The site on this antibiotic biosynthesis monooxygenase from Gammaproteobacteria posed a mixed chemical problem. Its helices and strands presented aliphatic, aromatic and sulfur-bearing side chains, with polar and charged groups among and beside them. A binder had to cover the greasy surface while paying for any water it stripped from those groups.

The target sequence was: MLAISARIEVASKDIAAYIAAAQSIIEPTHAEPGCHLYAIAVDINLPNVIWITEQWENDDALLAHLAMPHIAEFMAFCGTVEITDMNVIRYDLSAVGPLVLPEA

The starting nanobody (VHH) was: QVQLVESGGALVQPGGSLRLSCAASGFTFSEYDMRWYRQAPGKEREWVAGVKAPNGATIYEDSVEGRFTISRDDARNTVYLQMNSLKPEDTAVYYCAAHKLVRYWILIRYWGQGTQVTVSS

This is the structural model for those sequences.
């Protein structure tokens, strides 16, 4: 099980087009085998910053995702806009479950 | 070994002009989008201008549009920033960057060391 946290900064002139294109990949991605979480959000403080949160069963599921037609179309779109910064973190997950707070 | 080396930073008066250059080596220059960023004292680094590979399309941050011109010379592996009508607010260290988007969340990125531009009377 792995998770991904991506922070994507887009030129302000391009952010509306980026959001519209990114919306189109959400439902097809949810239908992919091994997709546990796929969410795209606009930063509440920085309207040109996008956060993507993902959780995948394994590397095979993630690699299959990157080969999907809807992702290929989105990648072609991304070449037409100015992505000004990007920071992506992978987390290898030993366990996933509801938040359980430590006893005080 | 990847290198991006900026040059052309100087002290100029308001209304003046400068041309920054960035010489690149160690990667296939024509495959990378080239960009300029700047960082003023006490501020975060901000994007200023970009020029796309392969089509050469340019895009500018609003405050510099009409005053700054980015260009690239793929034969010389060099990107330029022509800066006209300079203002005190343009004072910053200017950084050259090379960007290549491989997947929707994988960005190969290289940075230069920066060149100081100071605009004051």
């Amino acid at each position: 099980m792995l998770a991904i946290s991506a922070r994507i900064e887009v030129a302000s002139k391009d952010i509306a087009a980026y959001i519209a294109a990114a919306q189109s990949i959400i439902e097809p991605t949810h239908a992919e085998p091994g997709c546990h979480l796929y969410a795209i959000a606009v930063d509440i403080n920085l309207p040109n910053v996008i956060w993507i949160t993902e959780q995948w069963e394994n590397d095979d599921a993630l690699l299959a995702h990157l080969a999907m037609p809807h992702i290929a179309e989105f990648m072609a779109f991304c070449g037409t806009v100015e992505i000004t910064d990007m920071n992506v973190i992978r987390y290898d997950l030993s366990a996933v479950g509801p938040l359980v707070l430590p006893e005080a | 070994q990847v290198q991006l080396v900026e040059s052309g930073g100087a002290l100029v008066q308001p209304g003046g002009s400068l041309r920054l250059s960035c010489a690149a080596s160690g990667f296939t220059f024509s495959e990378y989008d080239m960009r300029w960023y700047r960082q003023a004292p006490g501020k975060e680094r901000e994007w200023v201008a970009g020029v796309k590979a392969p089509n050469g399309a340019t895009i500018y941050e609003d405050s510099v549009e009409g005053r700054f011109t980015i260009s690239r010379d793929d034969a010389r592996n060099t990107v330029y920033l022509q800066m006209n009508s300079l203002k005190p607010e343009d004072t910053a260290v200017y950084y050259c960057a090379a960007h290549k988007l491989v997947r929707y969340w994988i960005l190969i990125r290289y940075w230069g060391q920066g060149t100081q531009v100071t605009v004051s009377s």

Numbering is sequential along each chain and follows no antibody scheme. All structures and shifts in binding described here were computed predictions, not experimental observations.

At the start, the binder's Arg35 paired with target Glu82, its Arg109 with target Asp85, and its framework Asp62 and Glu65 with target Lys13. CDR3 supplied most of the hydrophobic contact. Each variant was made from the template, meaning the best design up to that point.

With R35S, L101V and R109Y, the nanobody was predicted to bind far less readily. The changes removed the charges facing target Glu82 and Asp85 and shortened a CDR3 leucine lying against target Met75, Cys78 and Met86. No reliable pose emerged, and the three effects could not be separated.

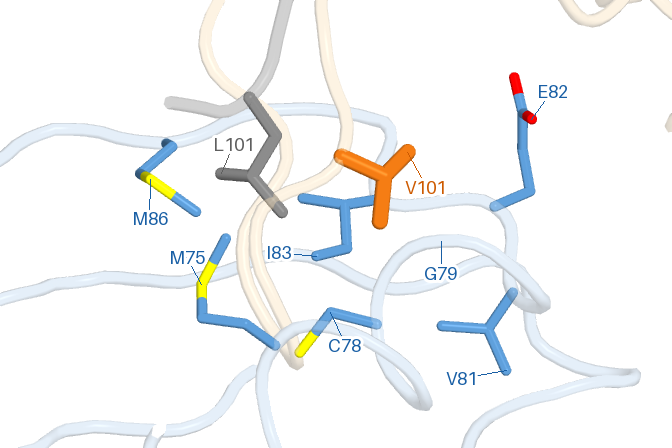
L101V laid onto the template's pose near target Met75, Cys78 and Met86, with the old side chain gray, the new one orange and target residues blue. These views use one predicted model apiece and draw its polar contacts as dashes; the description keeps to bonds found in a majority of the models.

Once the binder acquired L101F and R103Y, the modelled complex was less stable. In CDR3, Leu101 had occupied the target's sulfur-rich patch and Arg103 had leaned on target Leu66. Two rigid rings may have been hard to accommodate, although the variant's placement was too uncertain to tell.

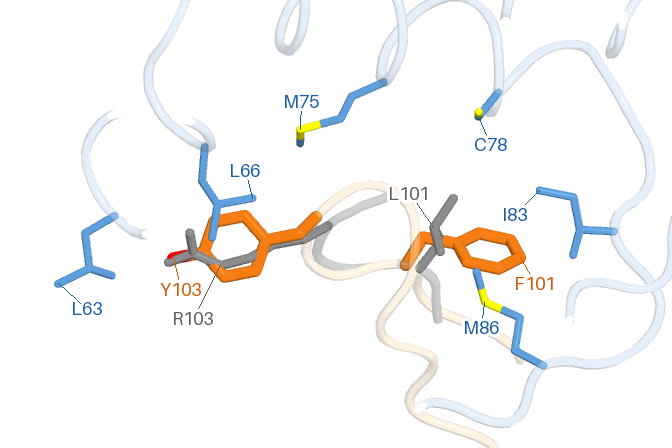
L101F and R103Y with target Leu66, Met75, Cys78 and Met86.

Where R35L, V102T and W105V were made, predicted affinity fell steeply. Binder Trp105 had contacted target Ile4, Leu62, Leu66 and Val88 and hydrogen-bonded to Glu54, whereas binder Val102 only grazed target Met75. Losing the indole and the CDR1 salt bridge seemed the likelier costs, but there was no dependable pose to check.

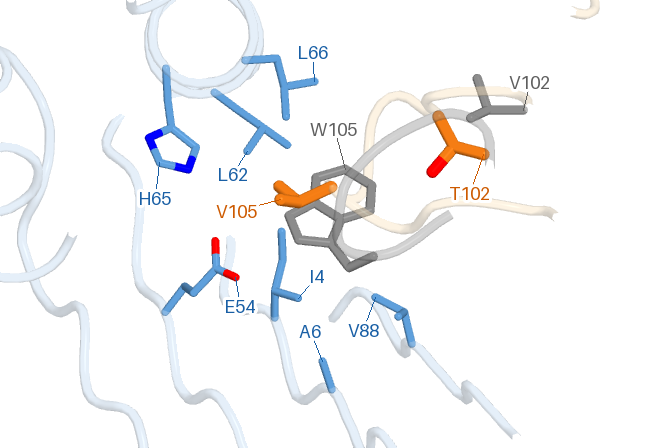
W105V and V102T with target Ile4, Glu54, Leu66 and Val88.

Carrying L101K alone, the nanobody was expected to bind much less readily. The lysine could not be placed with confidence, but in the leucine's position its charge would have faced target Met75, Cys78 and Met86. None of these could repay the cost of dehydrating an amine.

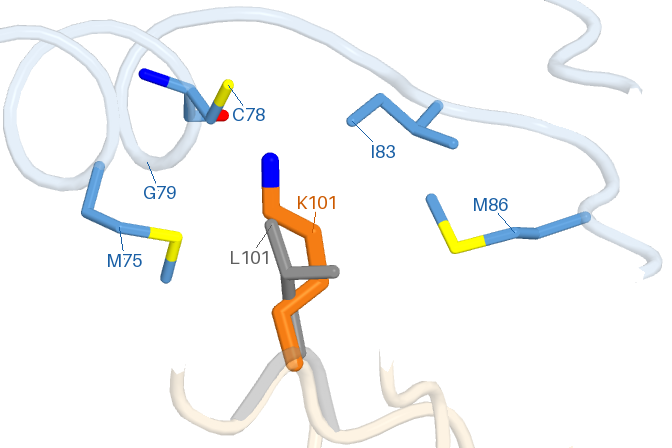
L101K laid onto the template's pose beside target Met75, Cys78 and Met86.

When the binder took on R103L, the computed complex was more stable, and this variant became the template. Leucine touched target Leu66 as arginine had, presumably offering a nonpolar contact without the burden of a charge. Nearby, binder Trp105 gained contact with target Ala6, while binder Tyr104 stopped packing against target Tyr38 but kept its hydrogen bond there.

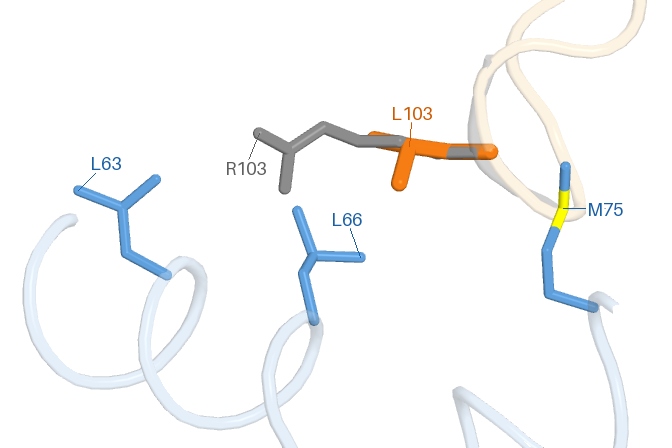
R103L with target Leu63, Leu66 and Met75.

With I59S and Y104P in place, predicted affinity slipped. Binder Tyr104 had hydrogen-bonded to target Tyr38, Glu54 and His65, whereas proline offered only nonpolar contact with target Ile71, Phe74 and Met75. In CDR2, Ser59 traded packing against target Lys13 and Glu82 for a hydrogen bond to Glu82, and framework Tyr60 and Trp47 lost their hydrogen bonds to those residues. Either change could have contributed.

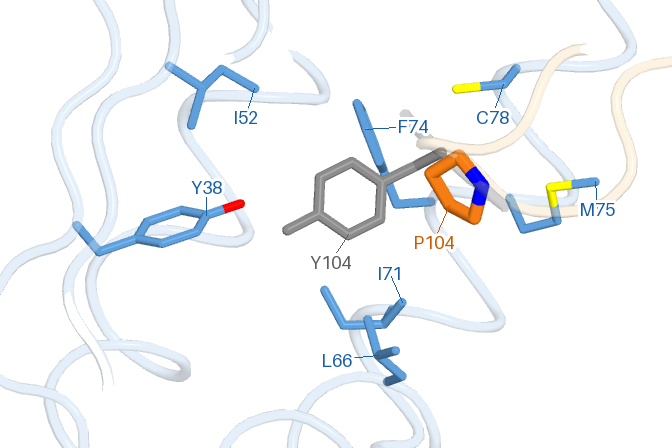
Y104P with target Tyr38, Ile71, Phe74 and Met75.

Given Y104L by itself, the nanobody was predicted to bind far less readily. Leucine lay against target Ile71, Phe74 and Met75 but could make none of the tyrosine's hydrogen bonds. Its neighbours loosened too, binder Leu101 leaving target Cys78 and Ile83, and binder Trp105 leaving target Ile4. In this version of the loop, apparently, nothing made up for the phenol.

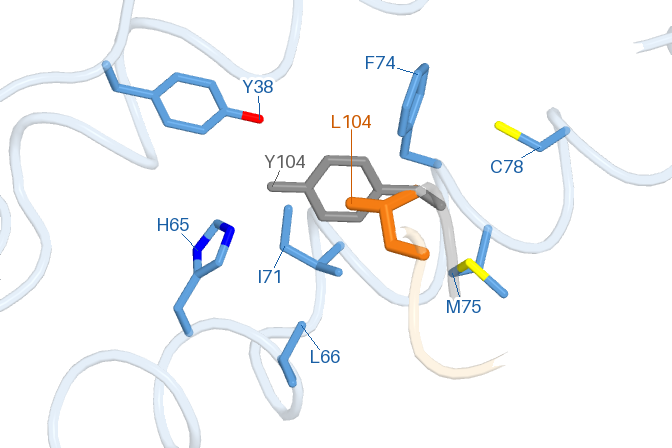
Y104L with target Tyr38, His65, Ile71 and Phe74.

After the binder acquired R35S, G50N and Y104L, the modelled complex was much less stable and had no trustworthy pose. Besides the tyrosine's hydrogen bonds, the variant gave up Arg35's hold on target Glu82 and the Ile83 backbone. It also added a side chain in CDR2 where Gly50 had just brushed target Glu82, possibly crowding it.

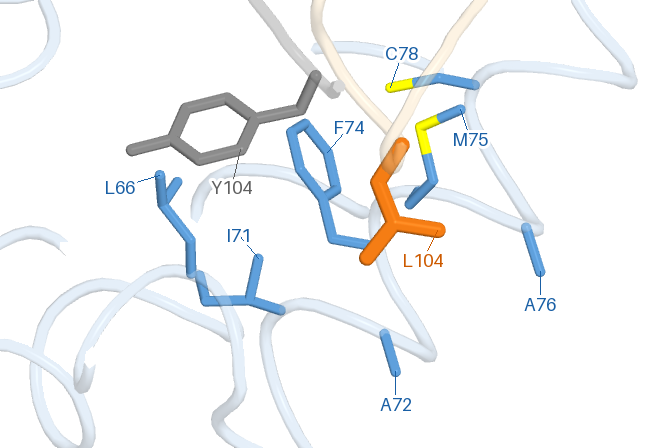
Y104L laid onto the template's pose near target Ile71, Phe74 and Met75.

Where K52S and Y104Q were introduced, computed affinity dropped sharply. The CDR2 lysine had hydrogen-bonded to the target backbone at Gly79 and Val81, probably beyond a serine's reach. Glutamine kept polarity at binder position 104 but lacked the ring that had covered target Ile71 and Phe74. The new contacts remained unresolved.

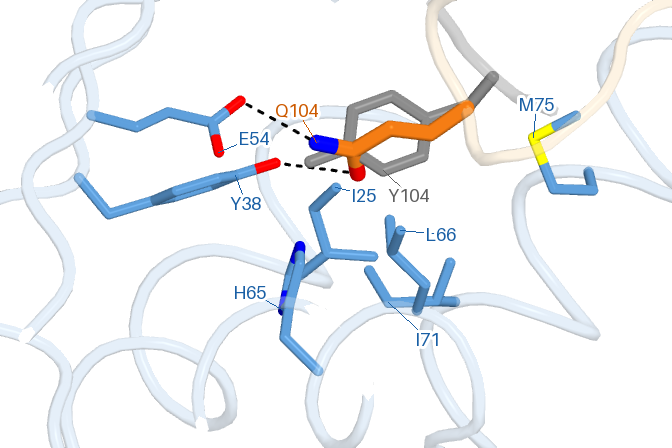
Y104Q with target Tyr38, Glu54, His65 and Ile71.

Bearing I59Y, I106L and R109I, the nanobody was expected to bind far less readily. Binder Tyr59 still met target Lys13 and Glu82, and position 106 stayed marginal, but Ile109 lost the salt bridge to target Asp85 and found no steady substitute. That was a plausible cost, though binder Arg35 and Trp47 also lost contacts around target Glu82.

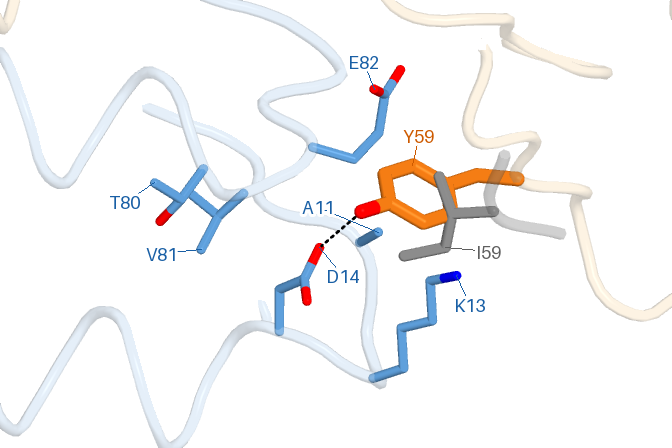
I59Y with target Ala11, Lys13 and Glu82.

When the binder received W105D, the predicted complex was far less stable. The indole had lain among target Ile4, Ala6, Leu62, Leu66 and Val88 and donated a hydrogen bond to Glu54. Aspartate abandoned that packing and set one carboxylate near another, while binder Tyr104 also lost its bond to Glu54. Repulsion and an emptied pocket probably acted together.

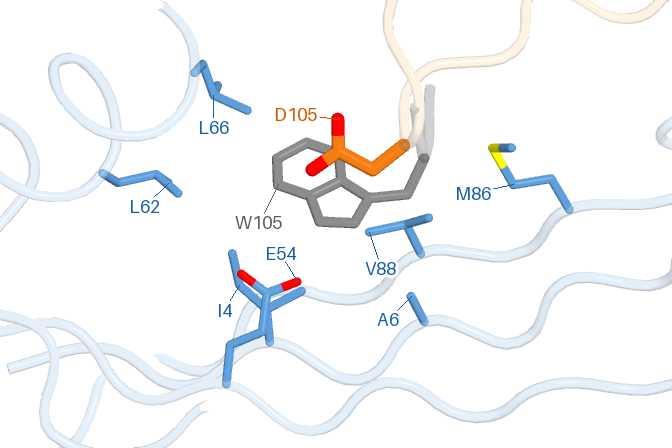
W105D with target Ala6, Glu54, Leu66 and Val88.

With I59T, Y104N and L107P made, modelled affinity fell a long way. The smaller polar residues offered less surface to target Lys13 and Glu82 at binder position 59, and to target Ile71 and Phe74 at 104. Proline replaced a leucine resting on target Met86 and may have distorted CDR3. No pose was convincing enough to assign blame.

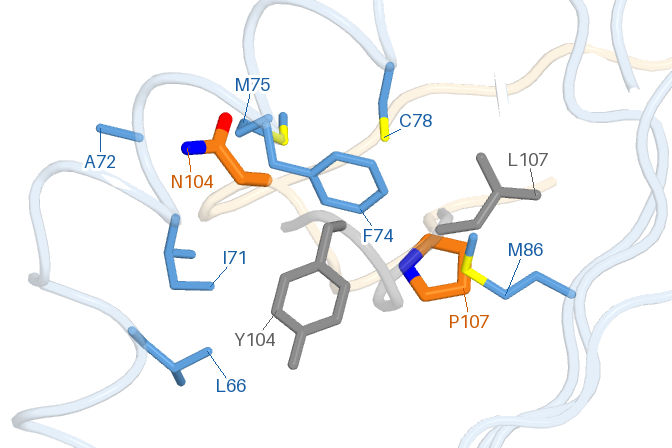
Y104N and L107P laid onto the template's pose near target Ile71, Phe74 and Met86.

Carrying L101M, Y104L and L107W, the nanobody was predicted to bind more readily, and it became the template. Binder Met101 reached target Met75, Cys78 and Met86, and Trp107 spread over target Ile83, Asp85 and Met86, where leucine had met only Met86. Binder Leu104 kept contact with target Ile71 and Phe74 without the old hydrogen bonds. Meanwhile binder Trp105 exchanged target Ile4 for Ile8 and Ile52, and binder Leu103 left target Leu66.

Since Y104L alone had been very costly, its companions evidently compensated, perhaps by letting the loop settle differently. Their individual shares were not isolated.

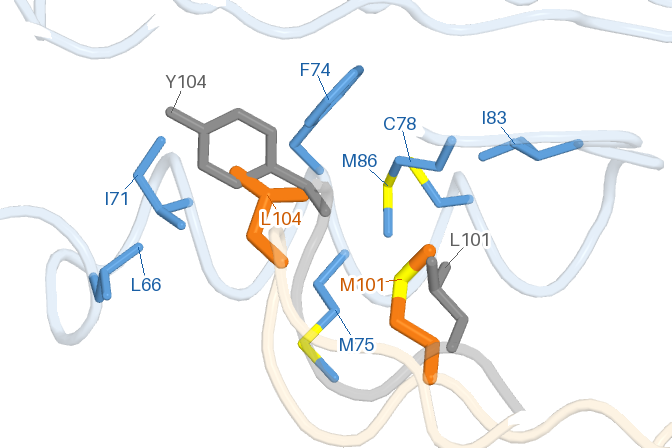
Y104L and L101M with target Ile71, Phe74, Met75, Cys78 and Met86.

Once the binder acquired M101I and W105F, the computed complex was less stable. Phenylalanine retained the indole's contacts with target Ala6, Ile8, Ile52, Met86 and Val88 but had no donor for Glu54. The branched isoleucine only skimmed target Cys78, giving up methionine's reach across the patch. Either loss could have accounted for the decline.

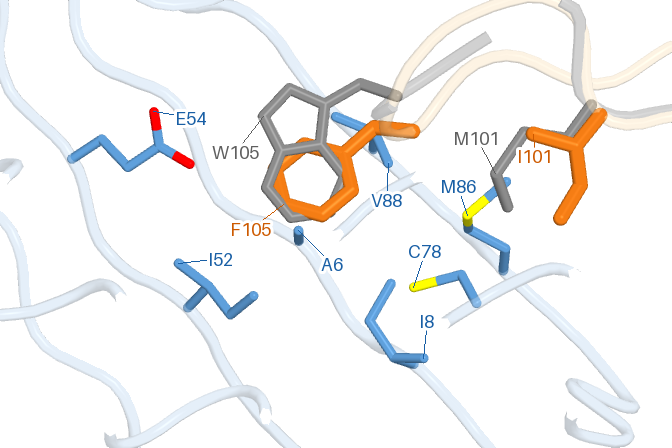
W105F and M101I with target Ile52, Glu54, Cys78 and Met86.

Where W105L and W107S were made, predicted affinity plunged. Binder Leu105 still touched target Ala6, Ile8 and Val88 but lost Ile52, Met86 and the bond to Glu54. Binder Ser107 kept only a glancing contact with target Met86. Removing both large rings probably left too much of the target's strands uncovered.

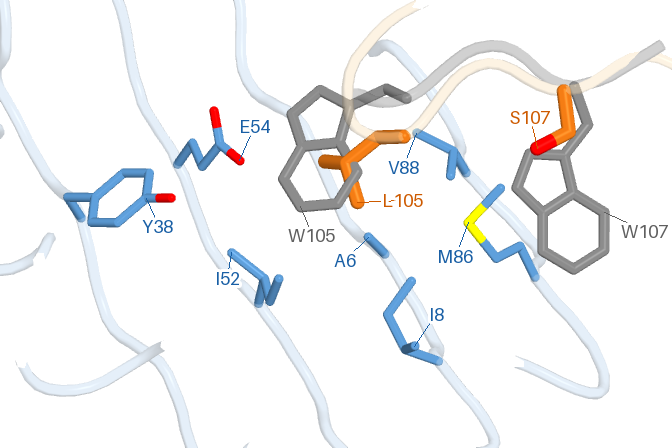
W105L and W107S with target Ala6, Glu54, Met86 and Val88.

With H99S and W105Y, the nanobody was expected to bind more readily, and both changes passed into the template. Binder Tyr105 sat against target Ala6, Ile52 and Val88 and hydrogen-bonded to Glu54, preserving the pairing of a ring with a donor. Binder Arg109 gained a bond to the target's Thr84 backbone, and at target Glu82 the binder's Arg35 regained packing while its Lys52 lost a salt bridge. Position 99 made no lasting contact before or after, but an indirect effect on CDR3 could not be excluded.

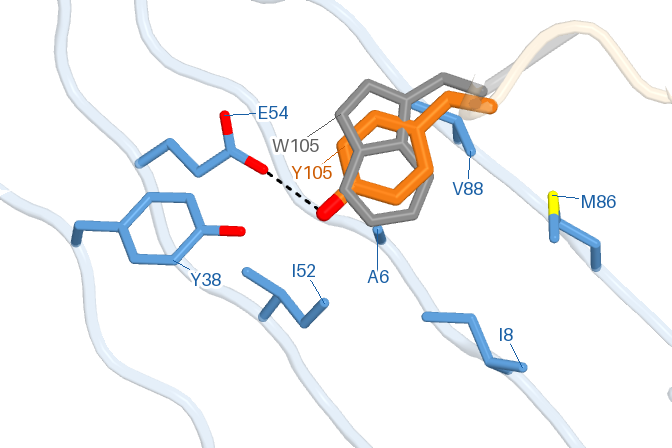
W105Y with target Ala6, Ile52, Glu54 and Val88.

When the binder took on L103G and R109K, the modelled complex was less stable. Lysine kept arginine's bonds to target Thr84 and Asp85, binder position 103 stayed at the fringe of target Met75, and binder Leu104 gained contact with target Leu66. The contacts therefore did not explain the decline, though glycine may have loosened the loop.

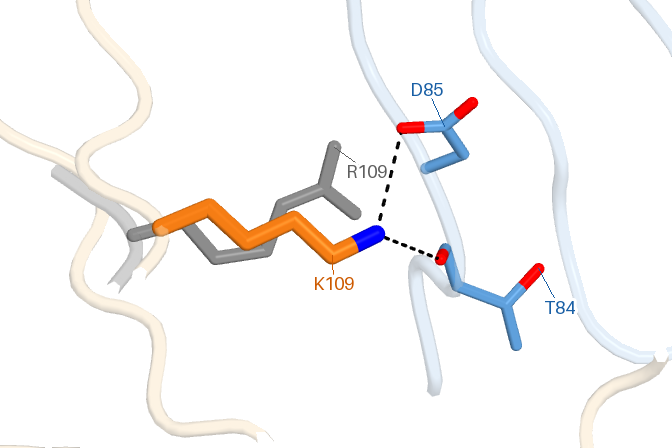
R109K with target Thr84 and Asp85.

Where R35P, I59D and Y105R were introduced, computed affinity fell heavily, and the pose became uncertain. Beside target Glu82, the changes removed a positive partner and added a negative charge. Arginine at binder position 105 might in principle have paired with target Glu54, but it seemed a poor substitute for a ring among target Ala6, Ile52 and Val88.

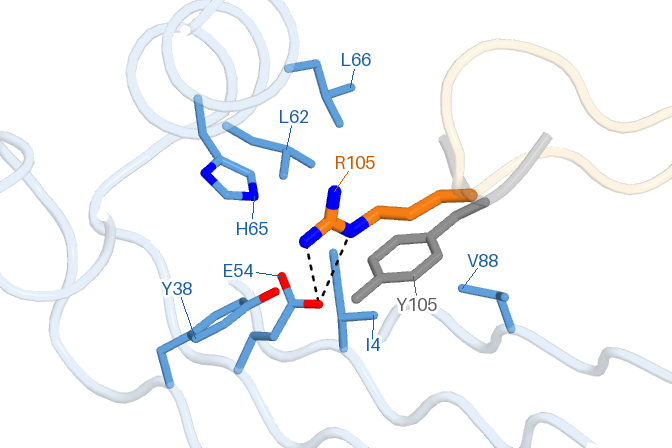
Y105R with target Tyr38, Glu54 and Val88.

Given W107H and R109H, the nanobody was predicted to bind much less readily. Binder Trp107 had covered target Asp85 and Met86, while Arg109 held target Asp85 and the Thr84 backbone. Histidine, being smaller and mostly neutral, probably did neither job well, although no secure pose was available to confirm it.

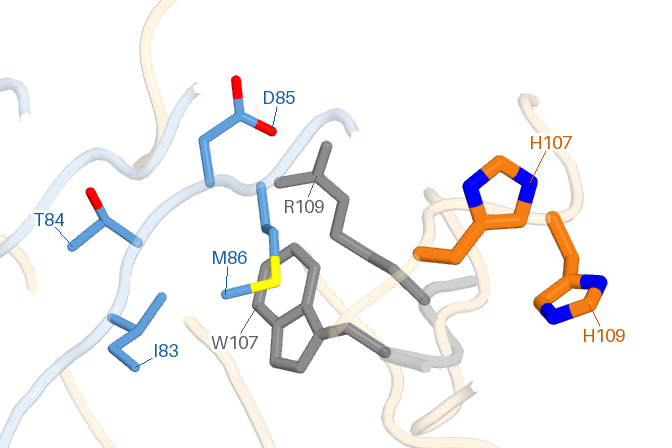
W107H and R109H with target Ile83, Thr84, Asp85 and Met86.

The best design overall carried H99S, L101M, R103L, Y104L, W105Y and L107W, all in CDR3. It was predicted to bind far better than the start, and its interface was modelled with confidence.

Its sequence was: QVQLVESGGALVQPGGSLRLSCAASGFTFSEYDMRWYRQAPGKEREWVAGVKAPNGATIYEDSVEGRFTISRDDARNTVYLQMNSLKPEDTAVYYCAASKMVLLYIWIRYWGQGTQVTVSS

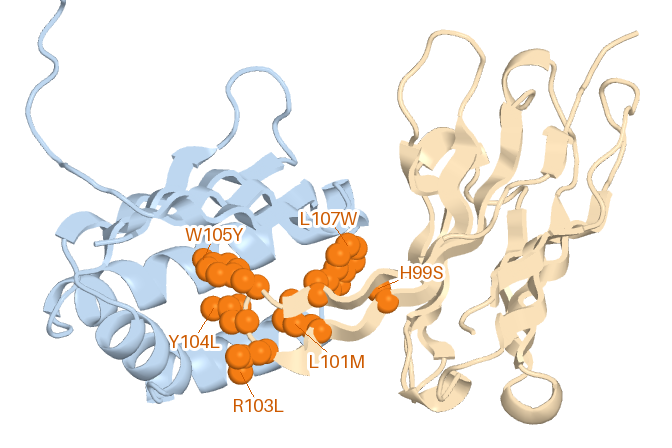
The whole final complex, with the target pale blue, the binder pale orange and side chains that differ from the start as orange spheres.

Taken together, the predictions favored a hydrophobic CDR3 flanked by matched charges. At binder position 105 they preferred an aromatic ring bearing a hydrogen-bond donor for target Glu54. Position 101 suited methionine or leucine against target Met75 and Cys78, and 107 a broad ring over target Asp85 and Met86. Leucine outdid arginine at 103. Position 104 covered target Ile71 and Phe74, either as a hydrogen-bonding tyrosine or as leucine, which succeeded only alongside Met101 and Trp107.

Around that core, the favored designs kept binder Arg35 and Arg109 opposite target Glu82 and Asp85. They also retained the binder's Tyr37 and Lys52 on the target backbone, its Trp47 and Ile59 against Glu82, and its Asp62 and Glu65 beside target Lys13, though none of these flanking residues was tested alone. The predictions argued most directly against lysine at 101, aspartate at 105 and an uncompensated loss of Tyr104. They also disfavored combinations that removed either salt-bridging arginine or put small side chains in place of the rings at 105 and 107.